Designing a minibinder against TraD

The target is the bacterial conjugal transfer protein TraD, or possibly one domain of it: MSQKKVQKEEEKPSAGPLRKHRSRAEKIDDLKKQISELRKAEREERQRARDEKLIILAKAVYEKVGKPKDIDALIEFVKSEDFKIEYK

We start from this 91-residue minibinder: SKEMEKLAIKLIIIFSPFMFLEEYKDNGLEGKAYSGEFTFETDNFTLTMYFEIDKKGNLKVRAYKNGKLDAELFYRKKNGRATMTLIVYQQ

The two are predicted to dock like this:
């Protein structure tokens, strides 16, 4: 029995089992979709960065005002109709 | 930025009733009128809050930014339900 050599190259990820030949219109549409996904990812990253800054700000304020004990009550209160902000 | 500074000031004032009422309760003052002040200083502004708690536990806060009245907060408790109103004045 001779030794069988199996060499299998890993397939790179692709857009799927589609044909390799694509029309110019299909290539343009794929590029537009890729741009849209990248823009979406950038927007989501900016939002996460903003949320992180809001958490840092809230923690800093929380410590400076003396670490009030009932944070859950404050959160529920601010979300409720019993809390109002009026601008003069 | 100025927008973040305004947000920080609102957060400080919104937190303040829970700070002042916690102090009030911790000092055994429930049922008595109590008042005081708290100053928050940064490199960019000074915020001084004058608070008044009445015998029923209702709270009024007057917040001065750099010596000028910036906001007032009213915390009231009636029939077991609490309400809070923050009035923000022009900058």

The site on TraD includes helical residues from K53 to V65, a loop containing P68 and D70, further helical residues such as L74 and F77, and a strand from F83 to K88. Every structure and binding effect described here is computed, and none is measured. The starting design, which cannot be placed reliably on the target, is our first incumbent: the best design so far, from which the next candidate is made.

1. I12L+F18Y+M84Q+L86Q is expected to reduce affinity. In the binder's first helix, it reshapes an aliphatic side chain and adds a hydroxyl to a ring; in the fifth strand, it replaces hydrophobic residues with polar glutamines. Neither design has a dependable pose, so contacts cannot explain the difference. We keep the starting design.

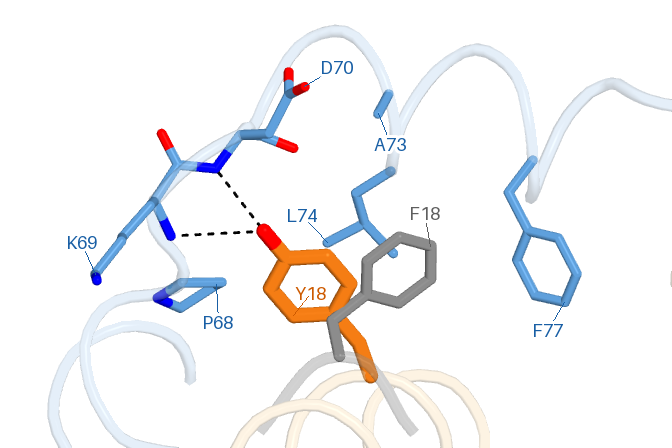
F18Y near target P68, D70, A73 and L74, with the old side chain gray, the new one orange and target residues blue. These views use one predicted model apiece and draw its polar contacts as dashes; the text goes by what most predictions agree on, which may be fewer bonds.

2. F15M is predicted to be helpful. The binder now takes a defined position, with M15 of its first helix resting against target V61, Y62, V65 and L74. A flexible methionine may fit this largely hydrophobic patch where a rigid phenyl ring cannot. This candidate becomes the incumbent.

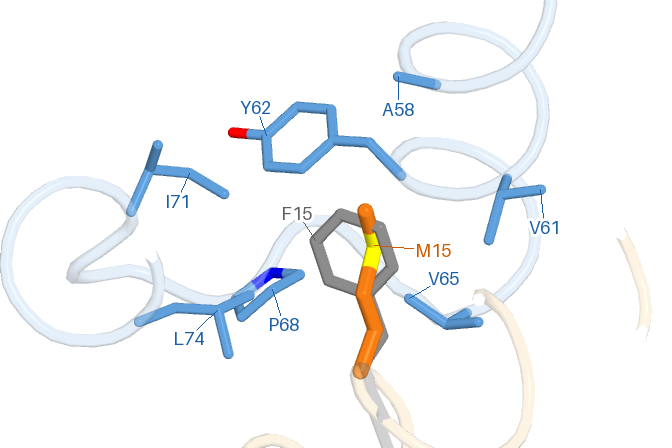
F15M among target residues including V61, Y62, V65 and L74.

3. With K10I+V88M, affinity is expected to fall. In the first helix, binder K10 lies against target Y87 and hydrogen-bonds to it, whereas isoleucine only grazes target I85 and Y87. In the fifth strand, M88 preserves valine's backbone hydrogen bonds to target E86 and K88 and its packing against Y87. That points toward K10I, although the mutations are not separated. Both are dropped.

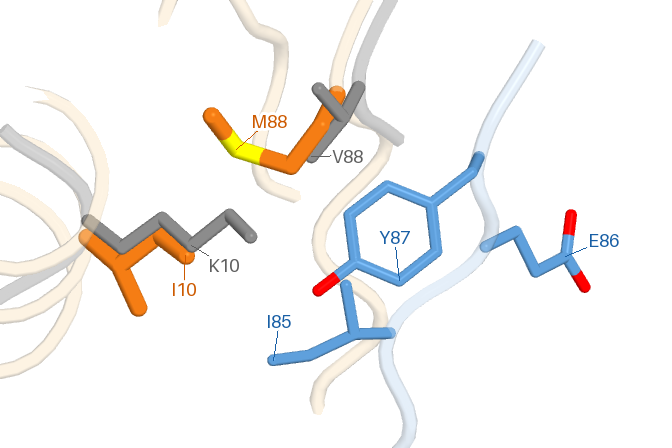
K10I+V88M beside target I85, E86 and Y87.

4. F40V is expected to enhance affinity. In the binder's first strand, phenylalanine contacts target K64 and V65, while the smaller valine reaches only K64. However, binder F38 now meets target V65, and binder E41 gains a backbone hydrogen bond to target K64. Removing bulk may let the strand settle closer. We carry F40V forward.

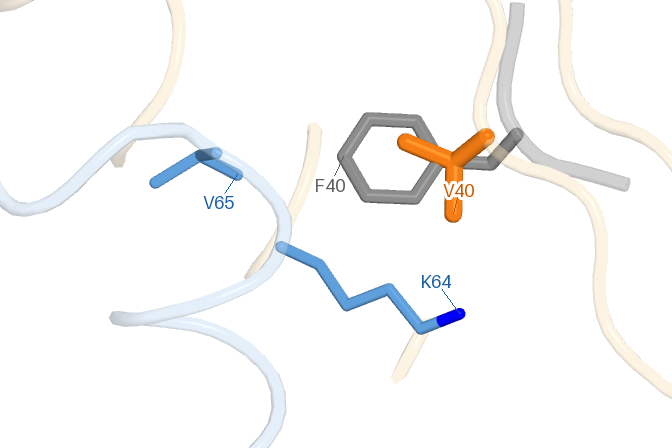
F40V next to target K64 and V65.

5. F38Y+E41R, on the same strand, is predicted to be very harmful. Tyrosine keeps the contact with target V65 and adds a hydrogen bond to the backbone of target K64, but R41 loses the bond that E41 makes to that lysine. Elsewhere, binder E22 gains target P68, while binder M19 and T83 lose their packing against target V65 and D82. Placing arginine near lysine could be unfavorable, though either mutation may be responsible. The incumbent stands.

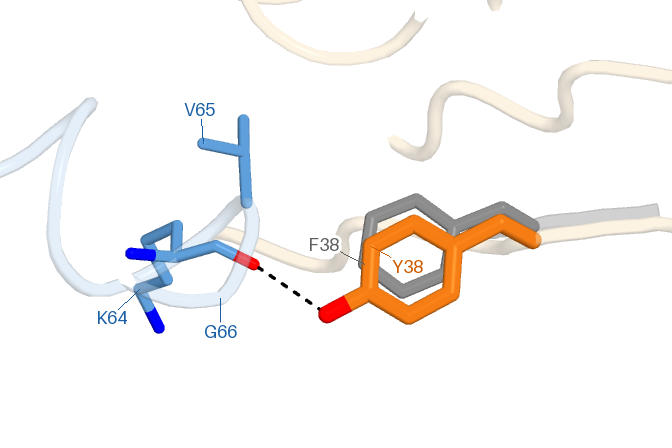
F38Y with target K64, V65 and G66.

6. L86E is expected to reduce affinity sharply. Binder L86 pairs its backbone with target K84 and E86 and rests its side chain against target I85. With glutamate here, the binder can no longer be placed with confidence. The strand pairing probably depends on hydrophobic packing, which a charged side chain supplies poorly. Leucine stays.

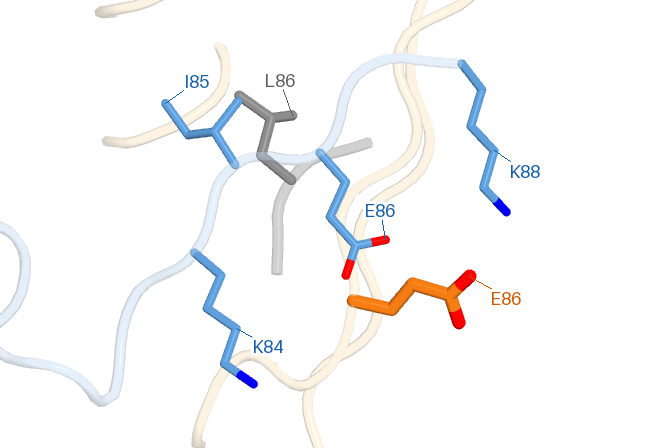
L86E, laid onto the earlier design's pose, with target K84, I85, E86 and K88.

7. For R81M, the prediction is a large loss of affinity. Binder R81, in the fifth strand, packs against target D82 and forms a salt bridge with it. Neutral methionine cannot pair with that charge and hardly reaches the residue; binder M19 also loses target V65. The salt bridge appears valuable, and we retain arginine.

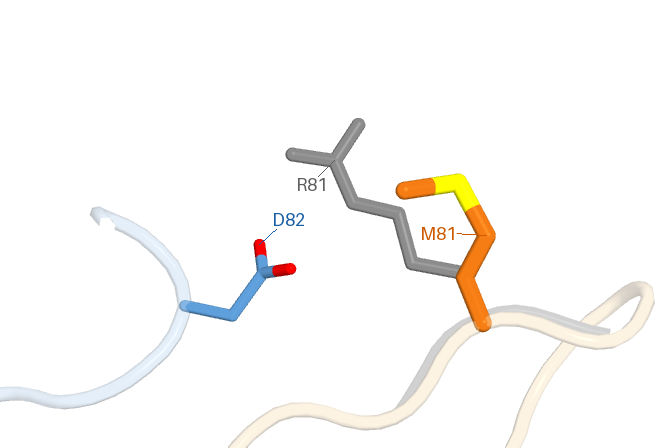
R81M opposite target D82.

8. S16W+M84Y+T85Q+L86W is predicted to be strongly harmful. In the incumbent, helix residue S16 just brushes target V65. Along the fifth strand, M84 contacts target F77 and F83, T85 contacts target E86, and L86 contacts target I85, with M84 and L86 also pairing backbones with the target strand. The candidate has no reliable pose. Its larger side chains may crowd the interface, but we cannot single one out, and none is kept.

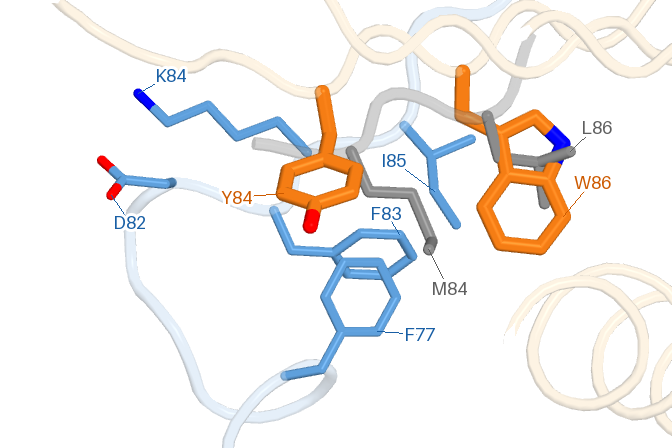
M84Y+L86W with target F77, D82, F83, K84 and I85.

9. Y89S is expected to reduce affinity. The tyrosine, in the binder's fifth strand, lies against target K88, while serine makes only marginal contact. Binder E41 also loses its backbone bond to target K64. A broad ring presumably offers the long lysine side chain a surface that serine lacks, and Y89 remains.

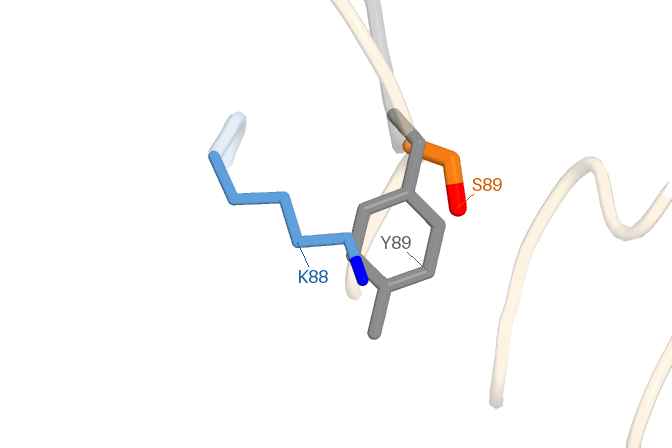
Y89S alongside target K88.

10. T83E is predicted to do considerable harm. In the fifth strand, threonine sits against target D82; glutamate only skims target F77 and D82, and the bond from binder E41 to target K64 disappears. Repulsion between neighboring carboxylates is a plausible cause. We leave the incumbent unchanged.

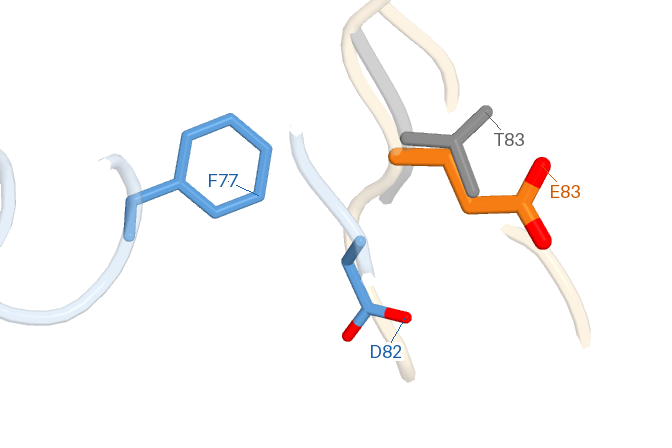
T83E near target F77 and D82.

11. K10I+M15I, both in the first helix, is expected to reduce affinity greatly. I10 again gives up the hydrogen bond and packing with target Y87. I15 keeps target V65 and L74 and reaches P68, but loses V61 and Y62. Binder E41's backbone bond goes too. Branched isoleucine may lack methionine's reach, though its share of the damage is not isolated. Neither mutation survives.

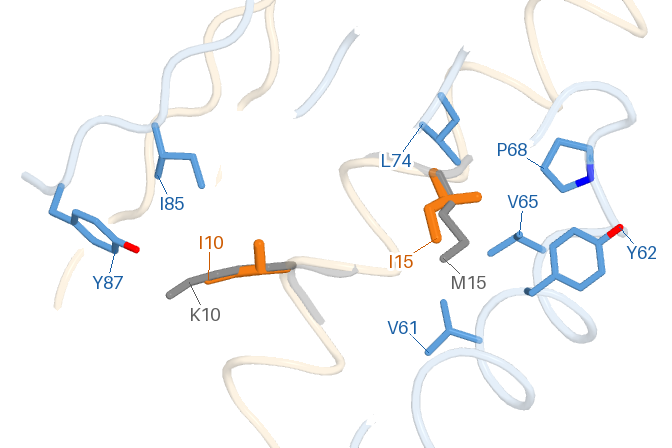
K10I+M15I with target residues including V61, Y62, V65, L74 and Y87.

12. M15Y is predicted to be very harmful. Tyrosine retains target V61, Y62 and L74 and even hydrogen-bonds to Y62, but it loses V65. Binder M19 and E22 pick up target K67 and P68, while binder E41 loses its bond to target K64. Together with the original phenylalanine, this suggests that an aromatic ring fits poorly here, even with an added hydrogen bond. M15 stays.

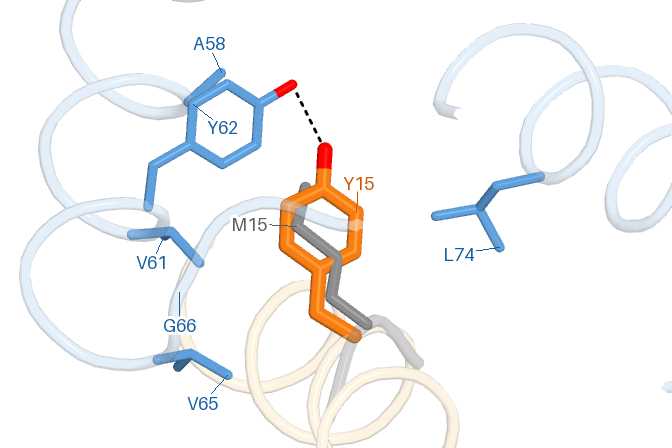
M15Y amid target residues including V61, Y62, V65 and L74.

13. K6R+P17A is expected to enhance affinity. Neither position in the first helix has a persistent target contact, before or after. Farther along, binder E22 gains packing against target P68 and a hydrogen bond to the backbone of target D70. Meanwhile, binder K10 loses its packing with target Y87, M15 loses target L74, and E41 loses its bond to target K64. These mixed changes do not clearly explain the gain. Replacing proline, which disrupts helical hydrogen bonding, may improve the helix, but that mutation is not tested alone. Both enter the incumbent.

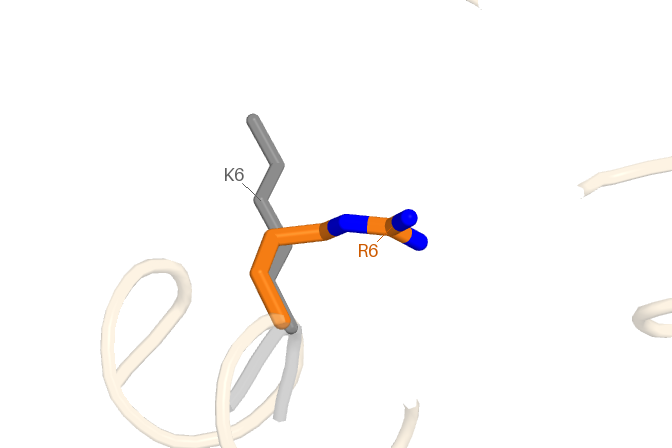
K6R, with no target residue close enough to be drawn.

14. M19L is predicted to be harmless, with no clear benefit. Leucine in the first helix keeps methionine's contacts with target G66 and P68 but gives up V65. Binder I12 now meets that valine, and binder K10 regains packing against target Y87. The changes may simply balance, and the incumbent keeps its place.

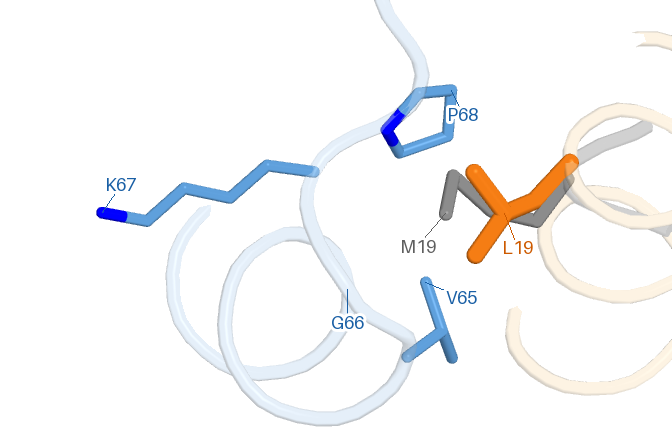
M19L beside target V65, G66, K67 and P68.

15. N66D is expected to leave affinity essentially unchanged. This binder loop position makes no lasting target contact as either asparagine or aspartate, so the added charge probably has little to act on. We do not adopt it.

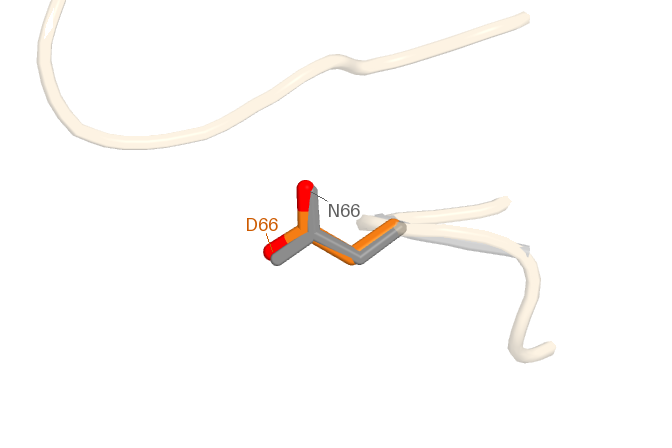
N66D, with no target residue near enough to appear.

16. K10E+M19L+F38K+Q90E is predicted to be helpful. In the first helix, E10 keeps a hydrogen bond to target Y87 and adds packing, while L19 holds target G66 and P68 but releases V65. In the first strand, K38 trades phenylalanine's packing against target V65 for a hydrogen bond to its backbone. Loop residue E90 keeps the backbone pairing with target K88 but loses the packing. Elsewhere, binder I12 gains target V65, F18 gains target D70, and E41 recovers its bond to target K64. M19L alone is predicted to be neutral, so the benefit presumably involves the other mutations or their combination. All four are kept.

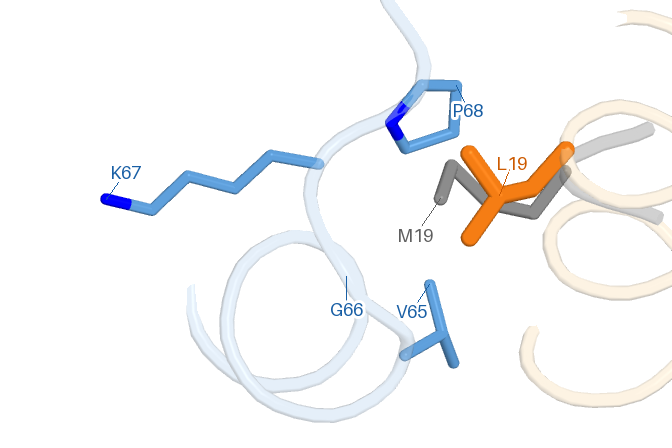
M19L with target V65, G66, K67 and P68.

The best design overall is candidate 16, which carries K6R+K10E+F15M+P17A+M19L+F38K+F40V+Q90E: SKEMERLAIELIIIMSAFLFLEEYKDNGLEGKAYSGEKTVETDNFTLTMYFEIDKKGNLKVRAYKNGKLDAELFYRKKNGRATMTLIVYEQ

It is expected to bind far better than the starting design, and its interface is modelled with confidence.

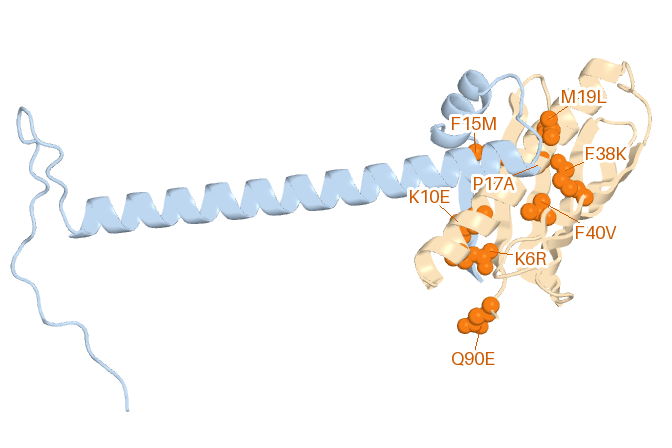
The whole final complex, with the target pale blue, the binder pale orange and side chains that differ from the start as orange spheres.

So what does TraD want from a binder? The predictions favor, first, a hydrophobic helix face. Binder M4, L7, A8, L11 and I12 cover the target helix around L57 and V61, and flexible methionine at position 15 meets target V61, Y62 and V65. Binder F18 and L19 extend this surface to the target loop, where binder E22 bonds to the backbone and D26 pairs with target K69. Position 10 appears to suit a side chain that can hydrogen-bond to target Y87, and position 40 favors valine over phenylalanine.

Second, they favor a binder strand paired with target D82 through K88. Its side chains matter too: positive R81 for target D82, hydrophobic M84 for target F77 and F83, L86 for target I85, and the ring of Y89 for target K88.

They disfavor aromatic rings at binder position 15, glutamate at 83 or 86, loss of the charge at 81, and serine at 89. Isoleucine at 10 or 15, Y38 with R41, and large aromatics at 84 and 86 also look unfavorable, although that evidence comes only from combined mutations.